Designing a minibinder against an Endozoicomonas integron integrase

A loop histidine stands out at this site on the Endozoicomonas integron integrase, next to helices that mix basic and hydrophobic side chains. The binder is a helical miniprotein of 66 residues. All structures and binding outcomes here are computed, with no affinity measurements behind them.

Target sequence: MLLGLYHVNELPHLSSLITYPCSRFYKIVLDYNRFLRTVFNPTHKLPVQLMYGSGLRLMECLRLRIKDIDFNRKAILVRSGKGNKDRVTVLPDPLIPGLKARISEVRFLHTMDKEAGFGEVWMPDSLAKKYPSEAKSLHWQYLFCSHKRSTDPRDGRERRHHIDNSTLQRAVKRAIKLSGIEKKGSCHTFRHSFATHLLDDGYDIRTVQELLGHKDLKTTQIYTHVLNRGGHAVKSPLCKI

Starting binder: MEEMVREAEELLEIVFEAGDPELFEILDLYLRAMKRALAQGSSEEELYQYFRAFKKLVDDWLKENQ

Modelled complex:
């Protein structure tokens, strides 16, 4: 029996925290909180929460490896696909239990894969040469892996890949439609809300741009703002809910 | 000074309708920084620096899409 008392398992509304009036984009910000309440598939909710809570692009989120989550420093290492400039962003405290539960799910799937003679995850050629045994380790597995293995077209091997990007994009578009948002909305809307909410909270634009991985900024300065050193690190907008 | 904000808003709408979400994200942050600087009574030089960065990105984008 599913109790009706548990039907609202989402973060509080952020509308009371927004003081920047922009009627053109006002509905996007308010409807984001309503949208989070309408994200119904557990497989899709955590990626969406990370895009908003940590400022991740869709593919950055889907390509996360377990090792990229640093619970001790409350940080996420984001590997850039283009430009080769990695960045570090914040890990929202409210997401820690869900992330640990997800890692436990991946551990179970990985164990079953290894018992069945599989368990290898795709790795870039240079990393595969440098760390030949790591492709079967748990911490290199995708955090948001698919529910089933598939044939990797790159080399014909059967692997457990990450969730398909088009599947998540369709789920997000459907949820936006159901939430009553008639304006253009996508996975990028969540990452943009992360950025605008931090700017509205008074963070310097350069700090926000560094968390987003914008190319025109010095990367070495941002690590002091993300790492929890002395309690002065940037707080995710999810932490204020 | 409100004219710079108004011009930036118009340009941002063009970028939004063109469907370039990465450029839109960057420009919107500059516009919000401009609006915050205006509301806080920051120097005209700070506001103008944000607007210059905004305009350069738009001008570069327009050249690439010709």
């Amino acid at each position: 029996m599913l109790l009706g008392l548990y039907h609202v398992n989402e973060l509080p509304h952020l509308s009371s925290l927004i003081t920047y009036p922009c009627s053109r984009f006002y509905k996007i910000v308010l409807d984001y909180n309503r949208f989070l309440r309408t994200v119904f598939n557990p497989t899709h909710k955590l990626p969406v929460q990370l895009m908003y809570g940590s400022g991740l692009r869709l593919m950055e989120c889907l390509r996360l490896r377990i090792k990229d989550i640093d619970f001790n420093r409350k940080a996420i290492l984001v590997r850039s696909g283009k430009g080769n400039k990695d960045r570090v962003t914040v890990l929202p405290d409210p997401l820690i239990p869900g992330l640990k539960a997800r890692i436990s799910e991946v551990r179970f799937l990985h164990t079953m894969d290894k018992e069945a003679g599989f368990g290898e995850v795709w790795m870039p050629d240079s990393l595969a040469k440098k760390y030949p045994s790591e492709a079967k380790s748990l911490h290199w597995q995708y955090l948001f892996c698919s529910h089933k293995r598939s044939t990797d077209p790159r080399d014909g091997r059967e692997r457990r890949h990450h969730i398909d990007n088009s599947t998540l994009q369709r789920a997000v578009k459907r949820a936006i439609k159901l939430s009553g948002i008639e304006k253009k909305g996508s996975c990028h809307t969540f990452r943009h809300s992360f950025a605008t909410h931090l700017l509205d909270d008074g963070y310097d634009i350069r700090t926000v741009q560094e968390l987003l991985g914008h190319k025109d900024l010095k990367t070495t300065q941002i690590y002091t703002h993300v790492l929890n050193r002395g309690g002065h690190a940037v707080k995710s907008p999810l932490c204020k809910i | 000074m409100e004219e710079m904000v108004r011009e930036a808003e118009e340009l941002l709408e063009i970028v939004f309708e063109a469907g370039d979400p990465e450029l839109f994200e960057i420009l919107d942050l500059y516009l919000r920084a401009m609006k915050r600087a205006l509301a806080q009574g920051s120097s005209e030089e700070e506001l103008y620096q944000y607007f210059r960065a905004f305009k350069k990105l738009v001008d570069d984008w327009l050249k690439e899409n010709q």

Each mutant is built on, and compared with, the best design so far, which I call the template. Substitutions are always in the binder.

1. Pro21 to Tyr, Glu25 to Ile and Lys35 to Ile come first. Pro21 contacts target His188, Glu25 pairs with target Arg191 and hydrogen-bonds to His188 and His214, and Lys35 only grazes the target. If we introduce all three, the prediction is tighter binding, so this becomes the template. The binder shifts, with Tyr21 against target His188 and Ile25 against Arg191 and His192, while binder Glu22 picks up the Arg191 salt bridge. Nonpolar packing may suit that patch, though no substitution is tested alone.

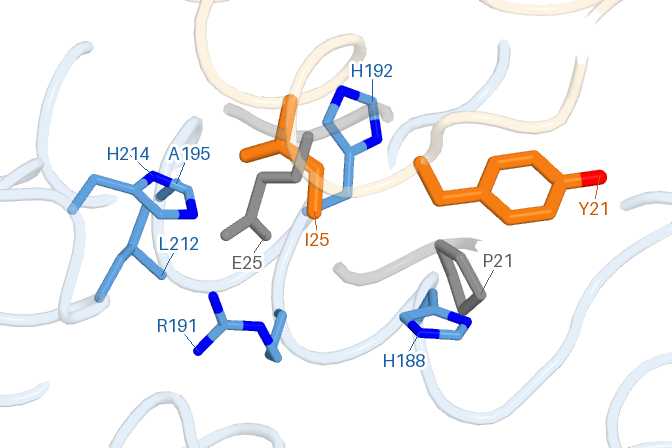
Glu25 to Ile and Pro21 to Tyr near target His188, Arg191 and His192, with old side chains gray, new ones orange and target residues blue. Only one of the repeated predictions is pictured each time, with dashes for its possible hydrogen bonds; the text follows the consensus of the predictions, so the two can differ.

2. Next are Glu2 to Met, Glu17 to Asp and Arg36 to Gln. Glu2 brushes target Ile18, Glu17 pairs with target Arg24, and Arg36 lies on target Leu199, bonding to its backbone. Together these have no clear effect on predicted binding, and the template stays. Asp17 keeps the salt bridge, Met2 finds no lasting partner and Gln36 hardly reaches Leu199, suggesting that the arginine's contacts are dispensable.

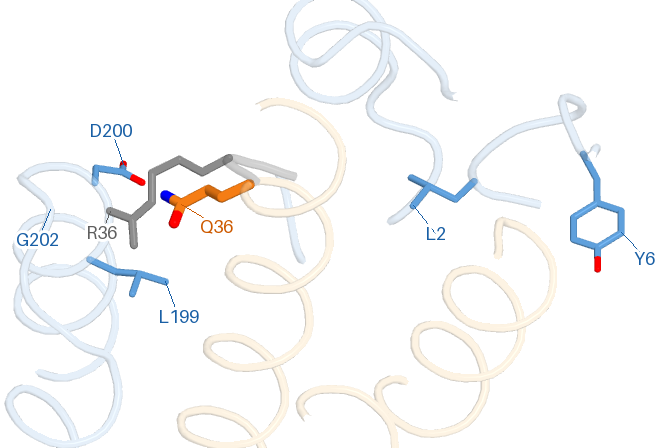
Arg36 to Gln near target Leu199, Asp200 and Gly202.

3. This mutant combines Glu2 to Ile, Glu13 to Trp and Ile25 to His. Glu2 is peripheral, Glu13 contacts target Cys22, Arg24 and Phe25, and Ile25 rests on target Arg191 and His192. The predicted change in binding is a large decrease, and the mutant is dropped. No reliable docked structure emerges. A polar ring at 25 or a bulky one at 13 could be responsible, but we cannot separate them.

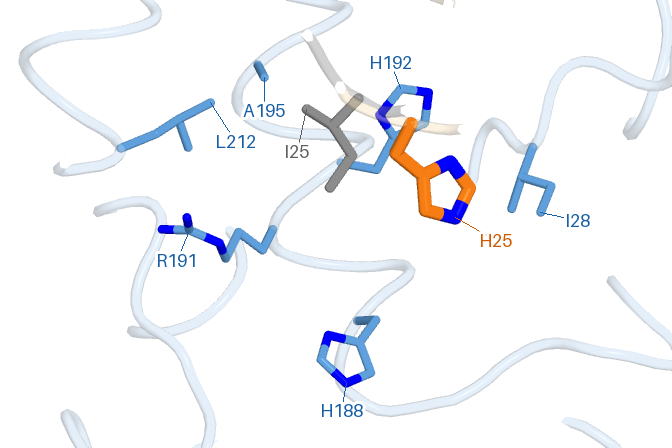
Ile25 to His among target His188, Arg191 and His192.

4. Take Glu9 to Trp with Tyr50 to Trp. Glu9 hydrogen-bonds to the backbone of target Cys22, and Tyr50 sits on target Ile205. If we introduce the pair, we see looser predicted binding, so neither is kept. Trp50 still meets Ile205, but Trp9 only skims target Phe25, and binder residues 26 and 30 lose target Gln209. The extra bulk may push the binder into a poorer fit.

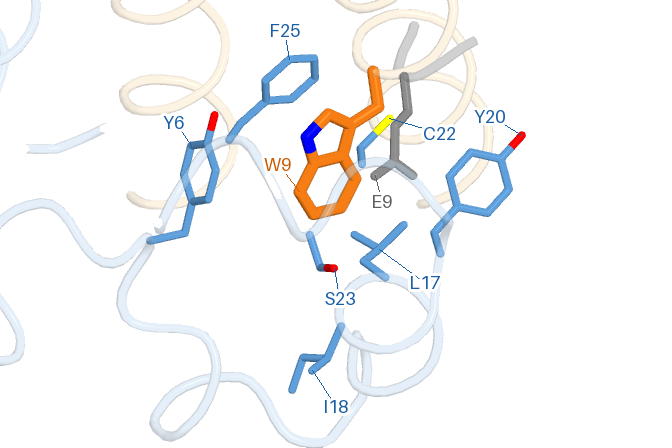
Glu9 to Trp near target Tyr20, Cys22 and Phe25.

5. Ile26 to Thr changes a residue lying against target Gln209 and His214. In this binder it leaves predicted binding about level, and the template stands. The smaller threonine scarcely reaches either partner, so the isoleucine's packing probably contributes little, or contacts rearranged along the binder's first helix compensate.

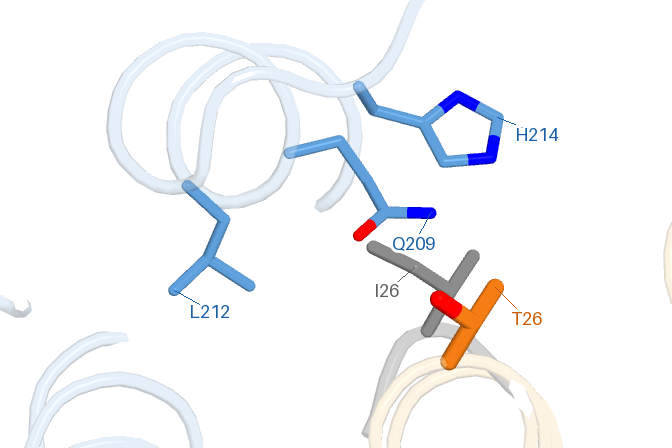
Ile26 to Thr beside target Gln209, Leu212 and His214.

6. Glu22 to Arg replaces the salt-bridge partner of target Arg57 and Arg191. The computed result is a steep fall in binding, and Glu22 stays. The binder no longer docks in any convincing way. With just one substitution the inference is fairly direct: a positive charge facing these arginines likely turns attraction into repulsion.

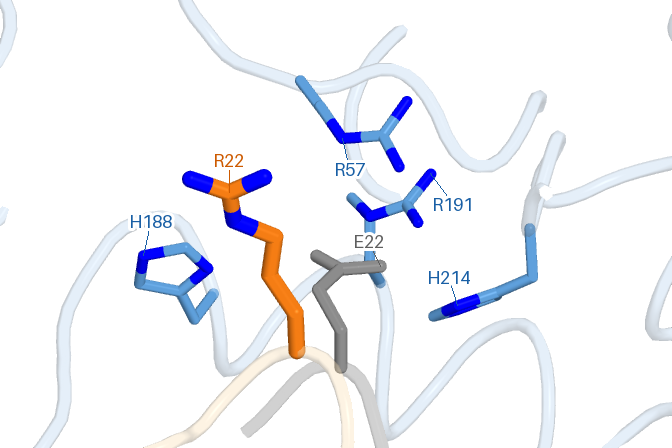
Glu22 to Arg near target Arg57, Arg191 and His214.

7. Glu13 to His alters the residue that pairs with target Arg24 and leans on Cys22 and Phe25. If we make this substitution, predicted binding holds steady, and the template is unchanged. His13 has no persistent contact, and binder Glu17 also lets go of target Arg24. These salt bridges appear optional, perhaps because water competes well for exposed charges.

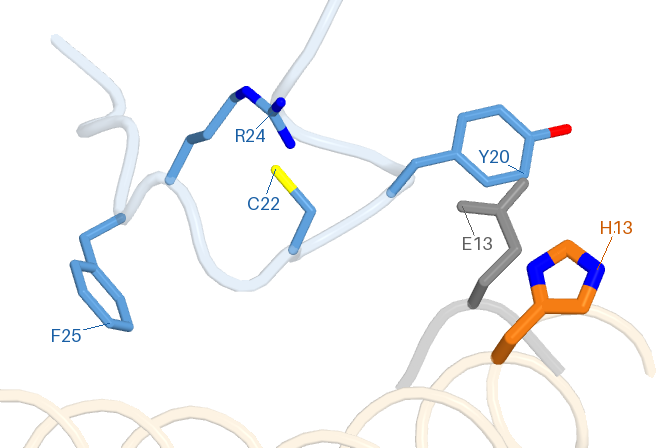
Glu13 to His near target Cys22, Arg24 and Phe25.

8. Ile26 to Tyr returns to the residue facing target Gln209 and His214. Introduced into the template, it improves predicted binding and is carried forward. Tyr26 retains those partners, extends to target Leu212 and Lys215, and hydrogen-bonds to the backbone of Gly213. A ring with a polar tip plausibly suits this loop, although the binder also shifts and its Glu17 trades target Arg24 for Lys184.

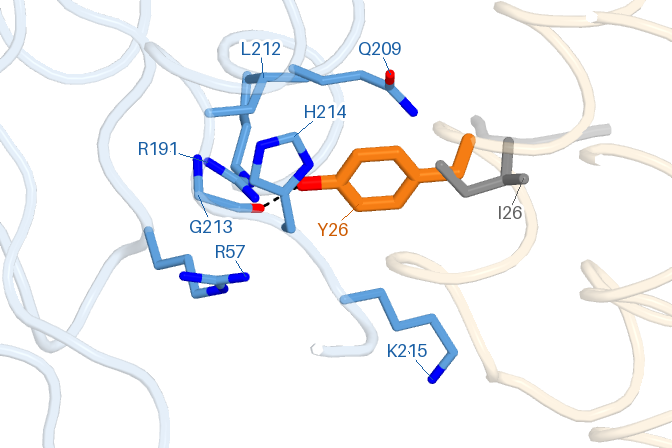
Ile26 to Tyr beside target Gln209, Gly213, His214 and Lys215.

9. Now come Met1 to His and Leu29 to Ile. Met1 grazes target His13, while Leu29 covers target Ala195, Thr196 and Leu199. The predicted change in binding is essentially none, so neither is adopted. His1 makes no stable contact, and Ile29 exchanges Thr196 for target Ile205. This hydrophobic patch seems to accept either branched side chain.

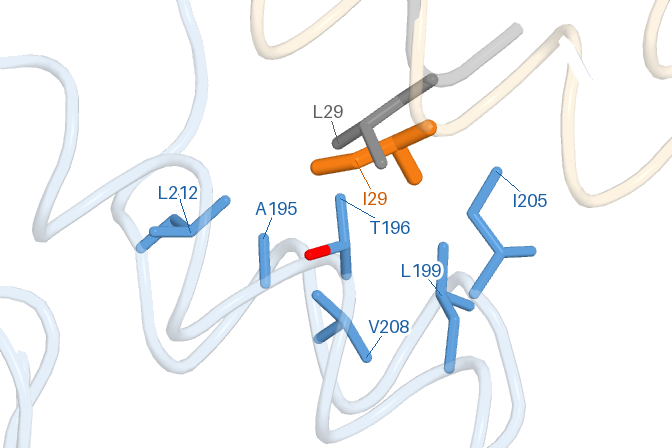
Leu29 to Ile among target Ala195, Thr196, Leu199 and Ile205.

10. Tyr26 to Asp is paired with Glu44 to Lys. Tyr26 spreads from target Gln209 to Lys215, whereas Glu44 has no regular partner. If we introduce both, we get tighter predicted binding and a new template. Asp26 hydrogen-bonds to target Gln209 and His214, binder Glu22 now bonds to His214 too, and Lys44 merely brushes target Leu11. A compact acid may suit this polar, basic corner, but a contribution from Lys44 cannot be excluded.

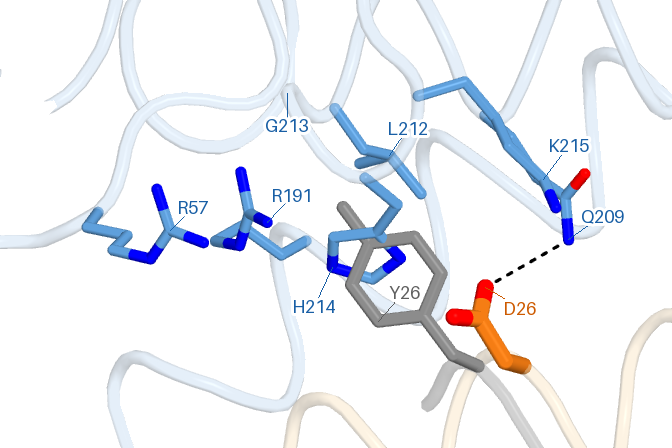
Tyr26 to Asp near target Gln209, His214 and Lys215.

11. Consider Glu22 to Asp with Ala33 to Leu. Glu22 engages target Arg57, Arg191 and His214, and Ala33 falls just short of packing against target Leu199 and Ile205. The pair makes little difference to modelled binding and is not kept. Asp22 preserves its partners and adds target Lys82, while Leu33 settles onto Leu199 and Ile205. Losses elsewhere, including binder Ile25 on target His214, may offset these gains.

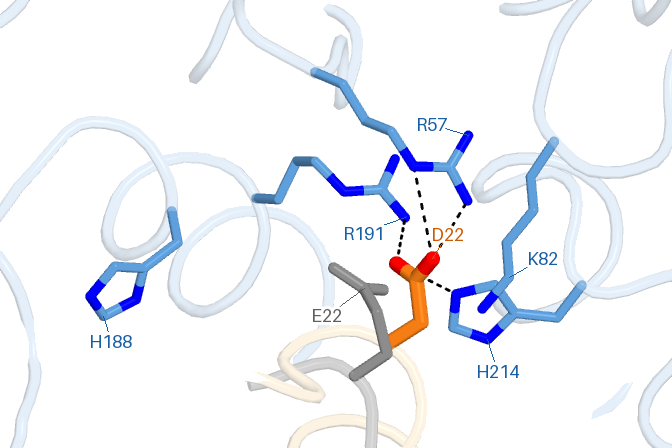
Glu22 to Asp near target Arg57, Lys82, Arg191 and His214.

12. Here we have Phe24 to Ala, Tyr30 to His and Phe54 to Tyr. Phe24 contacts target Phe25 and His192, Tyr30 covers target Ile205 and bonds to Gln209, and Phe54 has no steady target partner. The predicted change is a decrease in binding, so the template remains. Ala24 barely reaches His192, His30 keeps Ile205 without the hydrogen bond, and Tyr54 stays off the target. Lost aromatic packing or the missing bond could explain it.

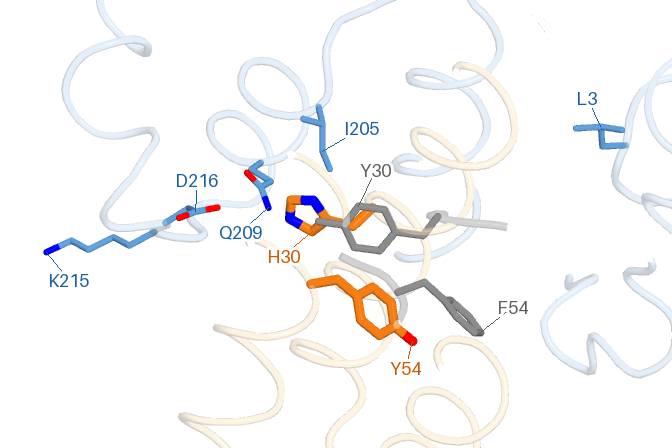
Tyr30 to His and Phe54 to Tyr, with target Leu3, Ile205 and Gln209.

13. This mutant carries Glu13 to Asp, Asp26 to Leu and Tyr48 to Thr. Glu13 meets target Arg24, Phe25 and Lys184, Asp26 bonds to target Gln209 and His214, and Tyr48 rests on target Leu11. If we introduce these, looser binding is predicted, and they are discarded. Asp13 retains only Arg24, Thr48 nearly leaves Leu11, and Leu26 touches its neighbours but cannot hydrogen-bond through its side chain. That last loss is a plausible cause, though it is not isolated.

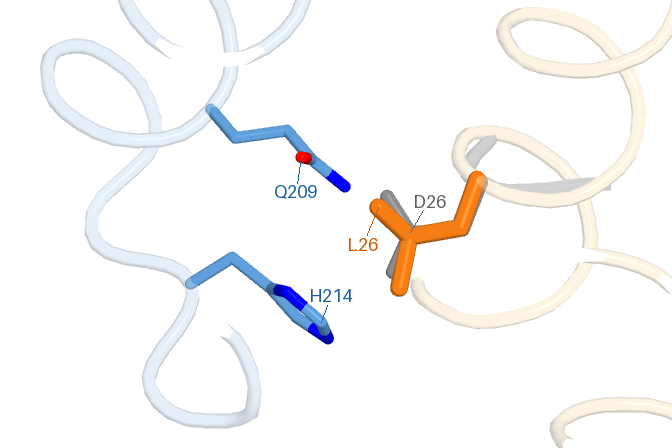
Asp26 to Leu beside target Gln209 and His214.

14. Glu22 to Asp, this time alone, shortens the acid facing target Arg57, Arg191 and His214. It has no appreciable effect on predicted binding, and the template keeps Glu22. Aspartate makes the same contacts, so alongside mutant 6 this suggests that charge matters more than length.

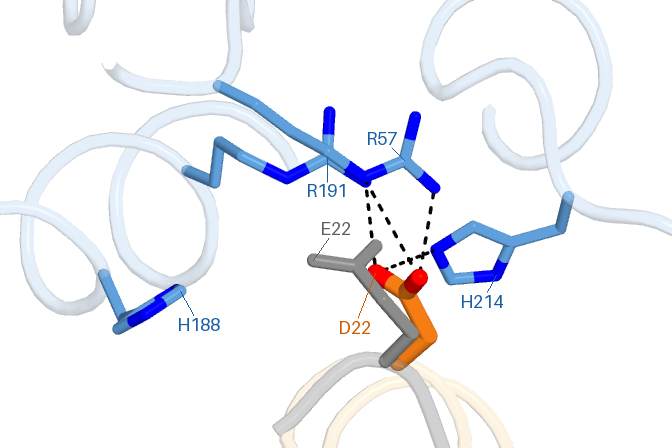
Glu22 to Asp among target Arg57, Arg191 and His214.

15. Phe51 to Ser removes a ring lying on target Leu11 and Leu14. The predicted change in binding is negligible, leaving the template in place. Ser51 meets target Val8 instead, and binder Tyr48 gains target Asn9. This edge of the interface seems able to rearrange at little cost.

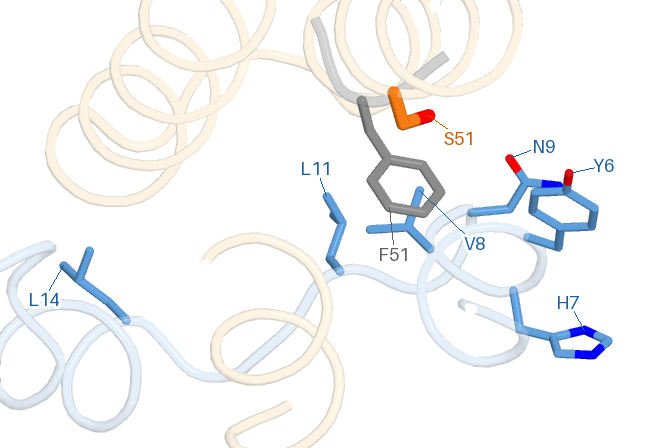
Phe51 to Ser near target Val8, Leu11 and Leu14.

The best design overall is mutant 10, which carries Tyr21, Ile25, Asp26, Ile35 and Lys44. Its interface is modelled with confidence, and its predicted binding is far better than the starting binder's.

Final binder: MEEMVREAEELLEIVFEAGDYELFIDLDLYLRAMIRALAQGSSKEELYQYFRAFKKLVDDWLKENQ

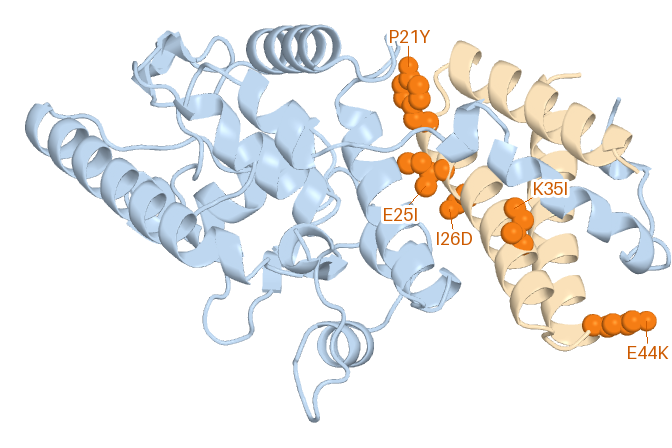
The whole final complex, with the target pale blue, the binder pale orange and side chains that differ from the start as orange spheres.

The predictions favor an interface centred on the binder's second helix. The clearest preference is an acid at binder position 22, either Glu or Asp, facing target Arg57 and Arg191. Position 26 does best with a side chain that can hydrogen-bond to the target around Gln209 and His214: Tyr helps and Asp features in the best design, while Thr seems too short to engage. Binder position 29 accepts Leu or Ile against target Ala195, Leu199 and Ile205.

With less certainty, because they were changed in groups, the predictions also favor Tyr21 on target His188, Ile25 on target Arg191 and His192, Ile35 on target Leu17 and Tyr20, and keeping the binder's Phe24 and Tyr30. Binder positions 13, 36 and 51 look more forgiving. Above all, avoid arginine at 22, and be wary of Leu26, His25 and added tryptophans, which appear only in combinations predicted to bind less well.